The target is the toxin YoeB from Epilithonimonas: MARRRKLNWQFEAQQDRKEIFQYWNKKNKSKEYSKRLNQLFRRKTEALKDFPYNGHTTNLENVRVLVIEKYLIVYEIFEQEVLISRIWDGRRNPEILKLK

The starting binder is an antibody Fv: VH: EVQLLESGGGLVQPGGSLRLSCAASGFTFKQYYMSWVRQAPGKGLEWVSSIRPFENRQYYADSVKGRFTISRDNSKNTLYLQMNSLRAEDTAVYYCARGRRGGDQGSSGLYVWGQGTTVTVSS VL: QAVLTQPASLSASPGASASLTCTLRSGINVGDYYIYWYQQKPGSPPQYLLRYDSDSDKQQGSGVPSRFSGSKDASANAGILLISGLQSEDEADYYCMIFHSMRYVFGGGTKLTVL

The two are predicted to dock like this:
């Protein structure tokens, strides 16, 4: 029986998210897209508490990626928690699945 | 055979610096969460620092934060601990320990330990 | 407040059983954690003994005798290492450990004396 993991947004991912929302708020002169994107981020990452292995694999066994819109949510699977580690722009980081 | 071999311990004066190394063999080093654990003479085990594979993110015990820096060189299968501003209370045997590889439950144990290297901080 | 608390020492006779406790502080629940146990003899590094989460999710370390076993006492918020049929070579220091908040957290250790 697998214990349900807790979800933990790392400082870096929180900063990445903030910068993404600031970019769209400024570009669109509206918070509508960033609010919708935030709801989508929260819903999709919340599902990882039950289904941590649903994301795309990387070259690191415990690191996976969710693709949400054009963004790549990089997360790490641990014994008791899933860490939301980074949010990368998929257009700027085409080789993200080849983590160093 | 999985092996961890620490080196770089020695006698150093308070305020001095020392760099520990841990040579790893027998496993895919870059996949593993690696740690330093120390033990002062006659005392218990104290976790010092860990470095996880993704972006080499680093964690430190409060007692060493700002003074010690953990790092790794995956091309040399080597873990390091740079110790600066050393104090008498840093005197201990320092163990290299291999932690997690995957995210499976029960994967967070420290299953493999080195023999340790001794650091003595004394006038 | 220490995250994990162990009694400093425990004595037991050969052939008896010893029950070593590892109590988690208020605010964290033993049911949420794998409890890892380590044995350390003088002059040697710690060695992994076993981990315990439940009777259906536990693991004995390689070469560790079956007389070593783990359990939990939910009412005491504690992990337990049971050593039955004590032998003189079981005299050692015993540490519990959990992985908590991205850190390895050790108990203070229990010195087991077999008299």
């Amino acid at each position: 029986m697998a214990r349900r993991r807790k979800l933990n947004w790392q400082f870096e991912a929180q900063q990445d998210r903030k910068e993404i929302f600031q970019y769209w708020n400024k570009k669109n002169k509206s918070k509508e897209y960033s609010k919708r994107l935030n709801q989508l981020f929260r819903r999709k990452t919340e599902a990882l508490k039950d289904f941590p292995y649903n994301g795309h694999t990387t070259n690191l066994e415990n690191v996976r990626v969710l693709v949400i819109e054009k963004y790549l949510i990089v997360y790490e699977i641990f014994e008791q928690e899933v860490l939301i580690s980074r949010i990368w722009d998929g257009r700027r980081n085409p080789e993200i699945l080849k983590l160093k | 055979e999985v092996q961890l071999l620490e080196s770089g311990g020695g006698l150093v004066q308070p305020g001095g610096s020392l760099r520990l190394s841990c040579a790893a063999s027998g496993f895919t080093f870059k996949q593993y969460y690696m740690s330093w654990v120390r033990q002062a003479p006659g005392k218990g085990l104290e976790w010092v620092s860990s470095i996880r594979p993704f972006e080499n993110r680093q964690y430190y015990a409060d007692s060493v934060k700002g003074r010690f820096t953990i790092s790794r060189d995956n091309s040399k299968n080597t873990l390091y601990l740079q110790m600066n501003s050393l104090r008498a209370e840093d005197t201990a045997v320092y163990y290299c320990a291999r932690g997690r590889r995957g995210g499976d439950q029960g994967s967070s144990g420290l299953y493999v330990w080195g023999q340790g290297t001794t650091v003595t901080v004394s006038s | 407040q220490a995250v994990l608390t162990q009694p400093a020492s425990l004595s037991a006779s050969p052939g008896a059983s010893a029950s070593l406790t590892c109590t988690l502080r208020s605010g964290i629940n033993v049911g949420d954690y794998y409890i890892y146990w380590y044995q350390q003899k003088p002059g040697s590094p710690p060695q992994y003994l076993l981990r315990y989460d439940s009777d259906s999710d536990k693991q004995q370390g390689s070469g560790v005798p079956s007389r070593f076993s783990g359990s939990k006492d939910a009412s005491a918020n504690a992990g337990i290492l049971l050593i039955s049929g004590l032998q003189s070579e079981d005299e050692a220091d015993y540490y519990c450990m959990i992985f908590h908040s991205m850190r390895y957290v050790f108990g203070g250790g229990t010195k087991l004396t077999v008299l």

Binder residues carry the prefix H: or L: for the heavy or light chain, numbered sequentially along each chain. Target residues have no prefix.

The site spans several strands and their neighboring loops. In the starting design, CDR-H2 covers a hydrophobic patch around Leu60, Val74 and Trp88, with charged Glu12, Glu76 and Arg86 nearby. CDR-H3 and the light chain meet the loop carrying Phe78, Glu79 and Gln80. All structures and binding changes here are computed, not measured.

## Variant 1: H:R57S/L:Y34L

The H:R57S/L:Y34L variant is predicted to bind far worse than the starting design. H:Arg57 forms a salt bridge with Glu12, and L:Tyr34 rests against Glu79. With both replaced, the antibody has no reliable placement on the target, and either loss could be responsible.

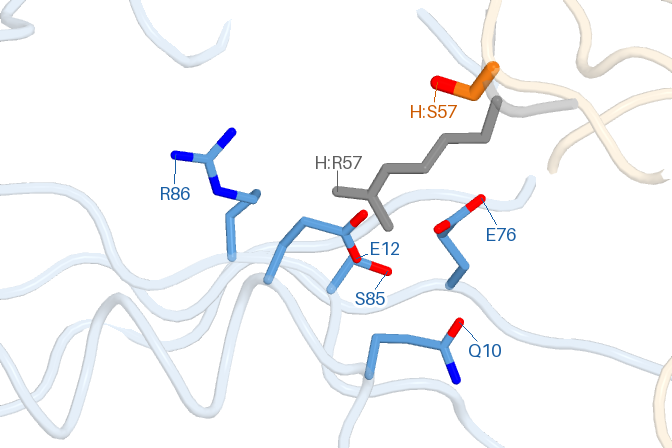
H:R57S overlaid on the earlier pose near Glu12 and Arg86, with the old side chain gray, the new one orange and target residues blue. Each close-up shows one of several predicted models, with close polar atoms joined by dashes; the description keeps to bonds found in a majority of the models.

## Variant 2: H:R101H/H:G106S

H:R101H/H:G106S is expected to leave complex formation about the same. Histidine gives up arginine's salt bridge to Glu61, and H:Ser106 loses glycine's backbone hydrogen bond to Glu79. New contacts elsewhere, including a hydrogen bond from H:Arg52 to Gln10, may compensate. The starting design stays.

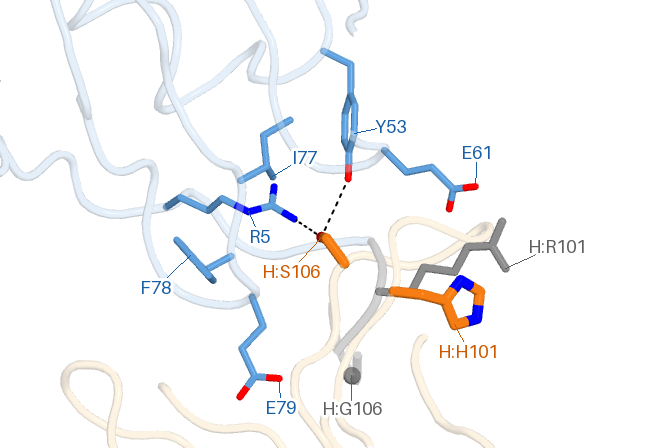
H:R101H/H:G106S with Tyr53, Glu61 and Glu79.

## Variant 3: H:S107A/H:S108F/L:M102R

H:S107A/H:S108F/L:M102R, in CDR-H3 and CDR-L3, favors binding in the prediction. H:Phe108 keeps serine's backbone hydrogen bond to Glu79 and adds packing against Asn62 and Phe78. L:Arg102 lies along Phe78 and Leu83 as methionine does, while its charged tip pairs with Glu81. H:Ala107 loses a backbone bond to Glu79.

The added packing and charge pairing plausibly explain the gain, though the pose also shifts and no replacement is isolated. All three carry forward as the best design so far.

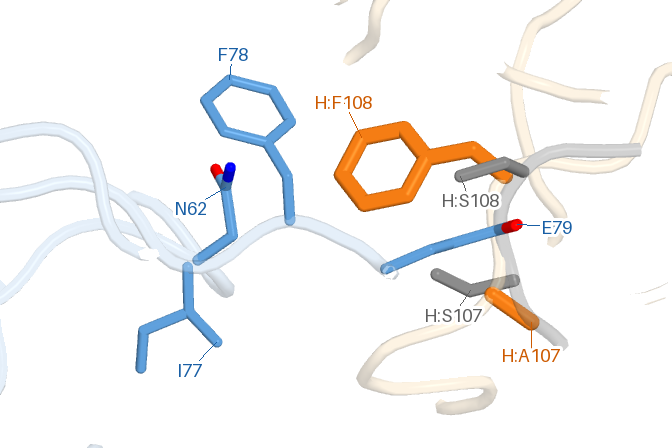
H:S108F and H:S107A beside Asn62, Phe78 and Glu79.

## Variant 4: H:E55Q

With H:E55Q, predicted binding weakens sharply. H:Glu55 forms a salt bridge with Arg86, and the glutamine variant yields no convincing complex. Glutamine is nearly the same size but neutral, so the negative charge is probably what matters.

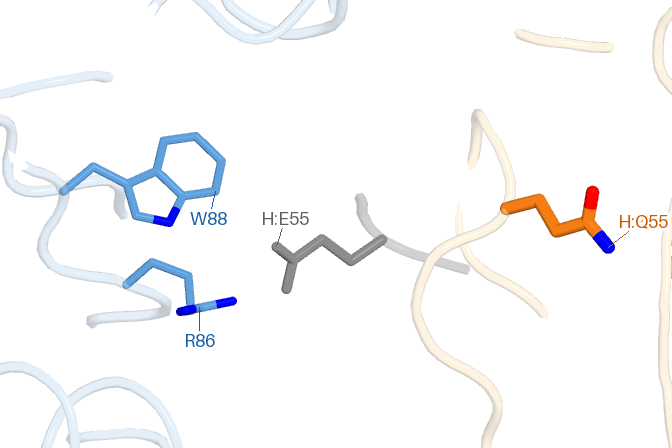
H:E55Q laid onto the earlier pose, with Arg86 and Trp88.

## Variant 5: H:F54R/L:Y36H

The calculations predict that H:F54R/L:Y36H greatly weakens binding. H:Phe54 nestles among Leu60, Val74 and Trp88, while L:Tyr36 hydrogen-bonds to Glu79. No dependable pose emerges without them. Arginine would bring positive charge into a greasy patch beside Arg86, a likely mismatch, although the shorter histidine may also contribute.

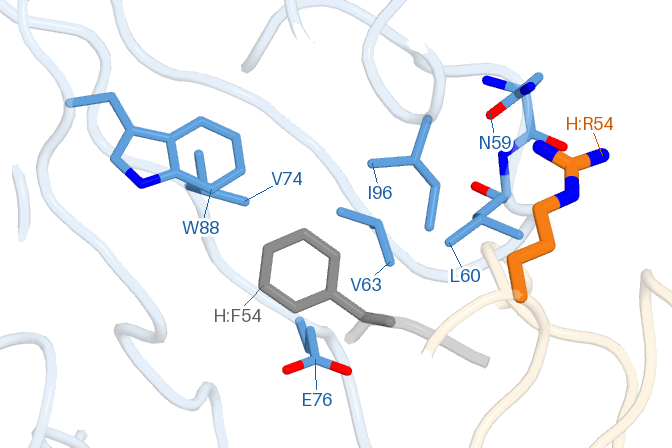
H:F54R superimposed on the earlier pose among Leu60, Val63, Val74 and Trp88.

## Variant 6: H:R52T/H:F108S/L:D53N

As modelled, H:R52T/H:F108S/L:D53N looks like a much poorer binder than the best design so far. Threonine loses H:Arg52's salt bridge to Glu76 and hydrogen bond to Gln10. H:Ser108 gives up the packing on Asn62 and Phe78, and L:Asn53 only grazes Arg3, aspartate's salt-bridge partner. The pose shifts and H:Arg57 picks up Glu76, apparently too little to offset these losses.

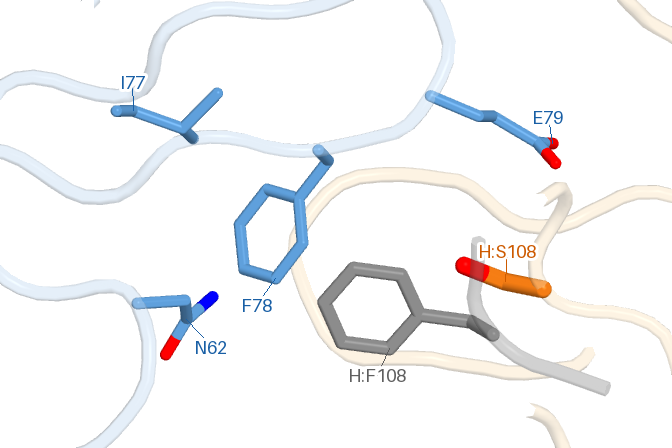
H:F108S next to Asn62, Phe78 and Glu79.

## Variant 7: H:P53N/H:R57Y/L:R102K

H:P53N/H:R57Y/L:R102K is expected to strongly disfavor complex formation. H:Pro53 touches Leu60, while H:Arg57 and L:Arg102 pair with Glu12 and Glu81. Lysine keeps a positive charge and tyrosine does not, but the variant's placement is too uncertain to show which contacts survive.

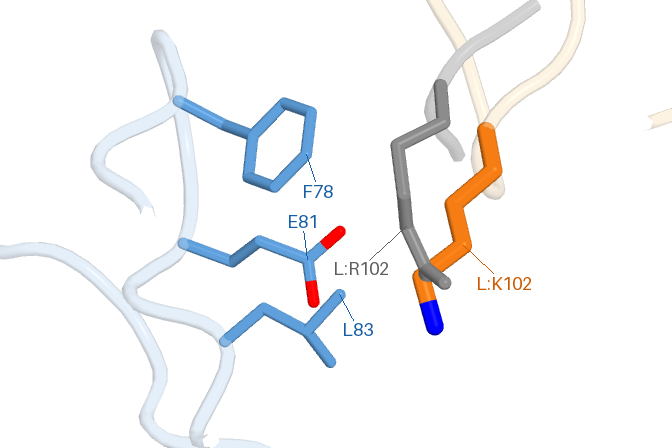
L:R102K with Phe78, Glu81 and Leu83.

## Variant 8: H:Q31H/L:F99N/L:S101Y

H:Q31H/L:F99N/L:S101Y, in CDR-H1 and CDR-L3, heavily disfavors modelled binding. H:Gln31 hydrogen-bonds to the Asn59 backbone, L:Phe99 presses against Phe78 and Glu79, and L:Ser101 brushes Glu81. The variant finds no clear binding position. Lost aromatic packing is one possible cause, and crowding by the new tyrosine is another.

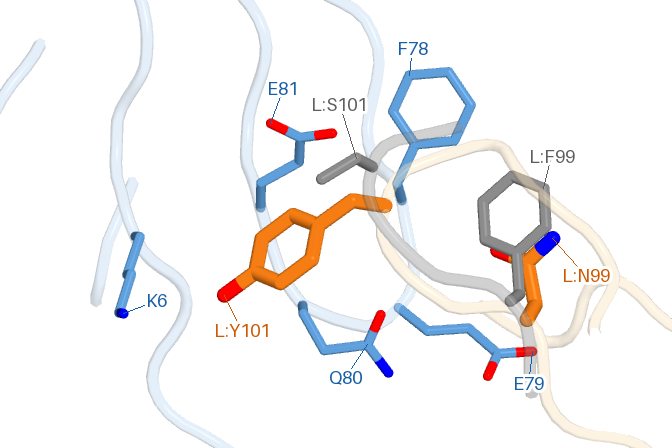
L:F99N/L:S101Y along the target stretch from Phe78 to Glu81.

## Variant 9: H:P53V/L:F99Y

With H:P53V/L:F99Y, computed binding falls steeply. The original residues sit against Leu60 and the Phe78 loop, respectively, and the new ones cannot be placed reliably. Removing proline may loosen CDR-H2, or tyrosine's hydroxyl may fit poorly.

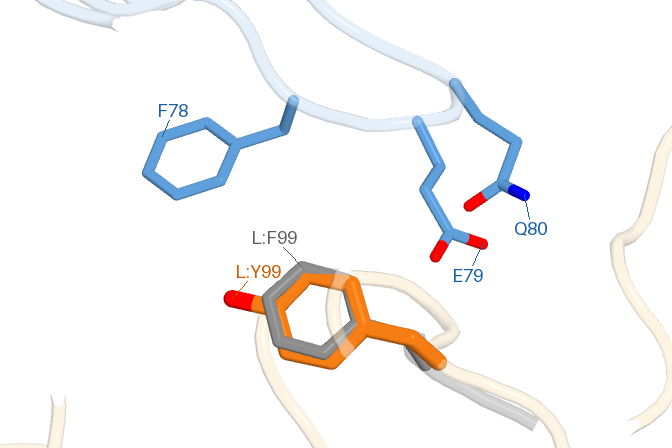
L:F99Y beside Phe78, Glu79 and Gln80.

## Variant 10: L:R102S

In the calculations, L:R102S weakens binding severely. Arginine supplies both packing on Phe78 and Leu83 and the Glu81 salt bridge, and with serine no credible complex appears. The starting design docks with an uncharged methionine here, which suggests that side-chain length and packing matter alongside charge.

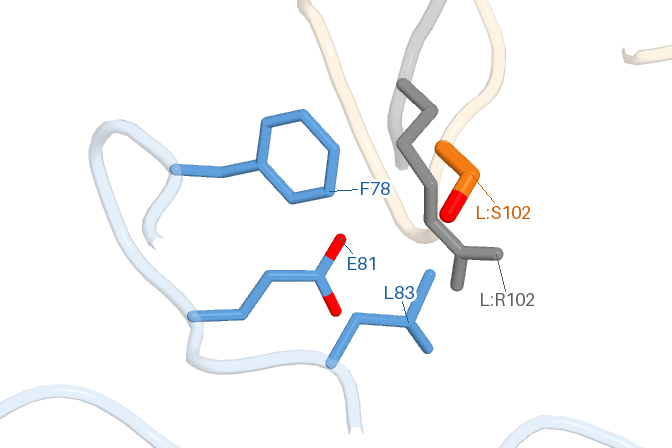
L:R102S near Phe78, Glu81 and Leu83.

## Variant 11: H:R100Y/L:F99R

The H:R100Y/L:F99R variant is predicted to be a worse binder than the best design so far. H:Tyr100 trades a salt bridge with Glu61 for a hydrogen bond and packing. L:Arg99 still meets Phe78 but loses the Glu79 packing and the backbone bond to Gln80. L:Arg102 also comes away from Phe78 and Leu83, so a disturbed CDR-L3 may explain the decline.

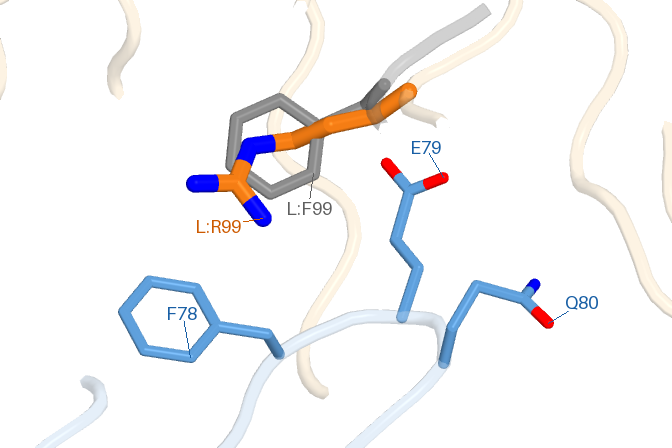
L:F99R with Phe78, Glu79 and Gln80.

## Variant 12: H:R52Y/L:D32W/L:F99Y

H:R52Y/L:D32W/L:F99Y is expected to make complex formation far less favorable. H:Arg52 engages Glu76 and Gln10, the L:Asp32 backbone bonds to Arg3, and L:Phe99 lies against Phe78. The variant has no trustworthy pose. Exchanging charged residues for bulky aromatics could both cost the Glu76 salt bridge and crowd the interface.

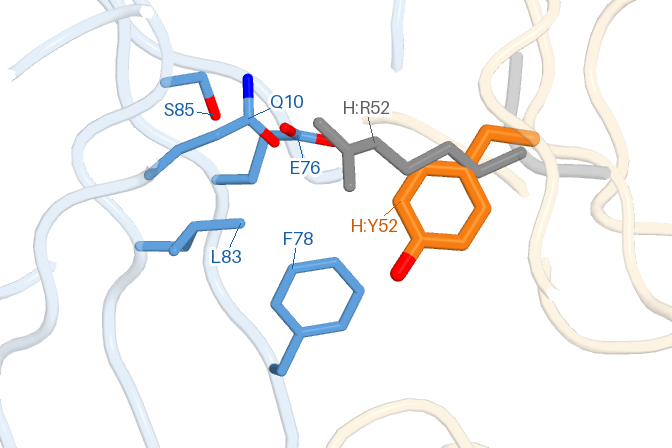
H:R52Y overlaid on the earlier pose, near Gln10, Glu76 and Phe78.

## Variant 13: H:E55V/L:R102N

H:E55V/L:R102N, in CDR-H2 and CDR-L3, strongly disfavors predicted binding. Neither new side chain can make its predecessor's salt bridge, to Arg86 or Glu81 respectively, and the docking becomes uncertain. This agrees with the single replacements H:E55Q and L:R102S.

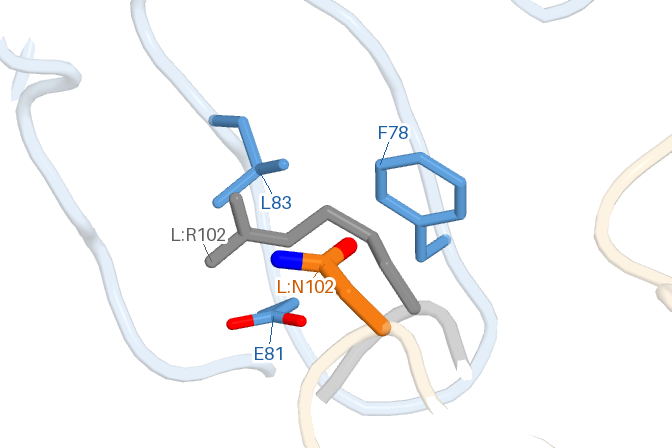
L:R102N beside Phe78, Glu81 and Leu83.

## Variant 14: H:E55G/H:R57Y

With H:E55G/H:R57Y, modelled binding becomes far weaker. CDR-H2 loses the charges that pair with Arg86 and Glu12, and no well-defined complex results. The missing salt bridges are the likely cause, perhaps compounded by glycine's flexibility.

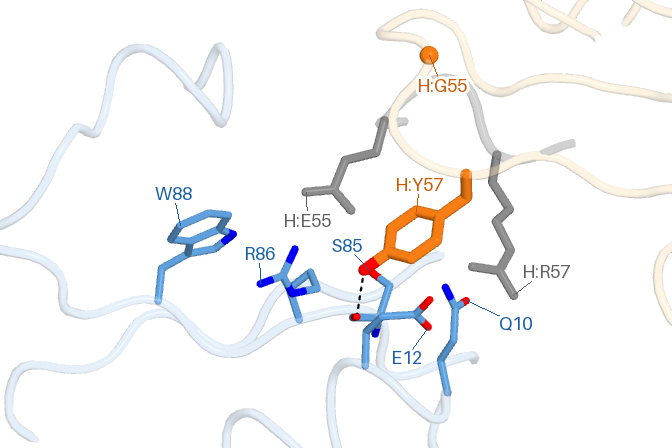
H:E55G/H:R57Y with Glu12, Arg86 and Trp88.

## Variant 15: H:R100T/H:Y111E

The calculations predict that H:R100T/H:Y111E strengthens binding. H:Thr100 gives up arginine's salt bridge to Glu61, and neither H:Tyr111 nor H:Glu111 touches the target consistently. L:Tyr34 also loses its packing on Arg3. The contacts do not explain the gain. Both replacements join the best design so far.

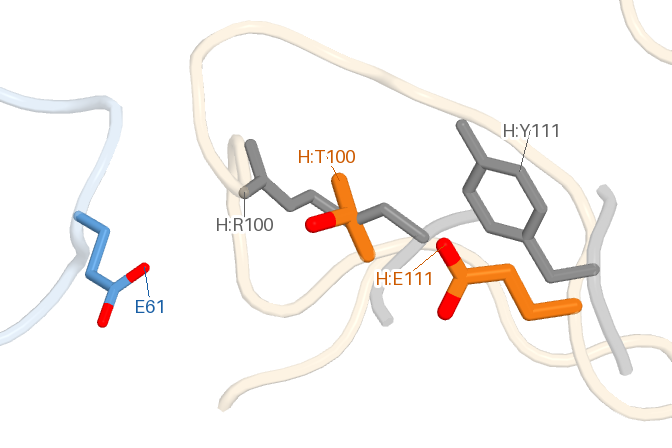
H:R100T/H:Y111E shown with Glu61.

## Variant 16: H:Q105K

In the model, H:Q105K looks like a better binder than the best design so far. Glutamine only skims Tyr53, and lysine makes similarly faint contact with Tyr53 and Arg5, while H:Phe108 stops packing against Glu79. The gain belongs to this replacement, though the contacts offer no clear reason for it. H:Lys105 carries forward.

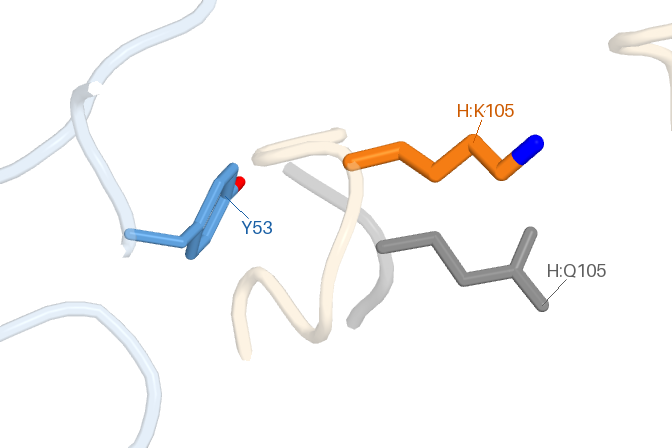
H:Q105K next to Tyr53.

## Variant 17: H:E55D/H:F108N/L:F99W

H:E55D/H:F108N/L:F99W is expected to disfavor complex formation. H:Asp55 preserves the Arg86 salt bridge, but H:Asn108 has only glancing contact with Phe78 and Glu79. L:Trp99 keeps Phe78 while losing Glu79 and Gln80. A looser hold on this loop probably outweighs new hydrogen bonds from H:Tyr33 to Glu76 and from H:Tyr59 to Gln10.

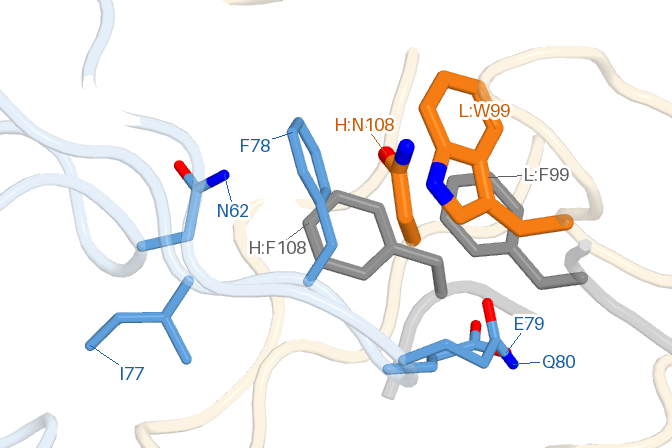
L:F99W and H:F108N around Asn62, Phe78, Glu79 and Gln80.

## Variant 18: H:R101N/H:A107S/L:F99Y

H:R101N/H:A107S/L:F99Y, in CDR-H3 and CDR-L3, disfavors computed binding. H:Asn101 loses the Glu61 salt bridge, and H:Ser107, like alanine, hardly reaches Glu79. L:Tyr99 retains Phe78 and Gln80 but no longer rests on Glu79. Variant 2 loses the same salt bridge at no net cost, so the tyrosine may contribute here, although it is never tested alone.

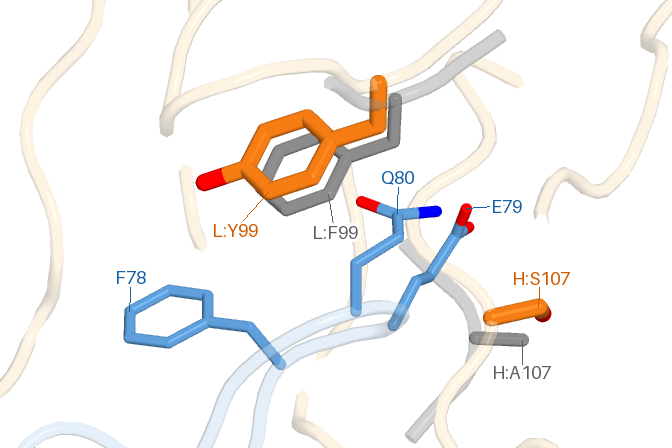
L:F99Y and H:A107S with Phe78, Glu79 and Gln80.

## The best design

Variant 16 is the overall best: VH: EVQLLESGGGLVQPGGSLRLSCAASGFTFKQYYMSWVRQAPGKGLEWVSSIRPFENRQYYADSVKGRFTISRDNSKNTLYLQMNSLRAEDTAVYYCARGTRGGDKGAFGLEVWGQGTTVTVSS VL: QAVLTQPASLSASPGASASLTCTLRSGINVGDYYIYWYQQKPGSPPQYLLRYDSDSDKQQGSGVPSRFSGSKDASANAGILLISGLQSEDEADYYCMIFHSRRYVFGGGTKLTVL

It carries H:R100T/H:Q105K/H:S107A/H:S108F/H:Y111E/L:M102R and is predicted to bind far better than the start, with moderate confidence in the modelled interface.

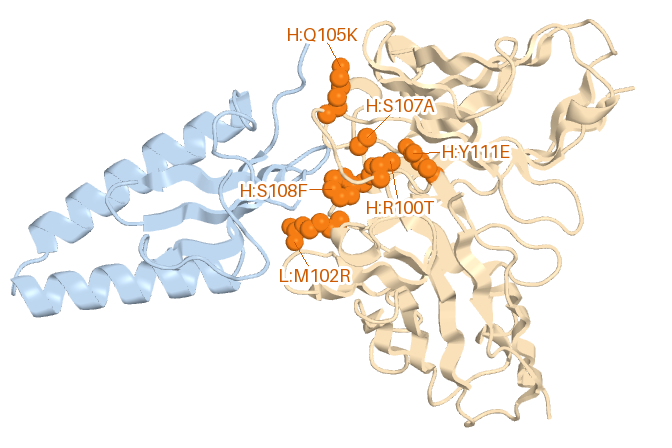
The whole final complex, with the target pale blue, the binder pale orange and side chains that differ from the start as orange spheres.

## What this target wants

The predictions favor a hydrophobic anchor ringed by matching charges. In CDR-H2, H:Phe54 covers the patch of Leu60, Val63, Val74 and Trp88, with H:Pro53 alongside. Around them, H:Arg52 pairs with Glu76, H:Arg57 with Glu12, and H:Glu55 with Arg86. The case for an acid at H:55 is the clearest, because a single replacement tests it.

Around Phe78, they favor phenylalanine at H:108 and L:99, and a long arginine at L:102 that both packs and reaches Glu81. L:Tyr34 and L:Tyr36 hold Glu79, and L:Asp53 pairs with Arg3. Of these preferences, only the arginine is tested by itself.

CDR-H3 positions with little direct contact leave room for change: lysine at H:105 is favored, as is H:Thr100 together with H:Glu111, for reasons the contacts do not reveal.

The predictions argue against neutralizing H:Glu55 or swapping L:Arg102 for a short polar residue. More tentatively, since the evidence comes from combined replacements, they disfavor charge at H:54, removing the proline or arginines of CDR-H2, small polar residues at H:108, and even other aromatics in place of L:Phe99.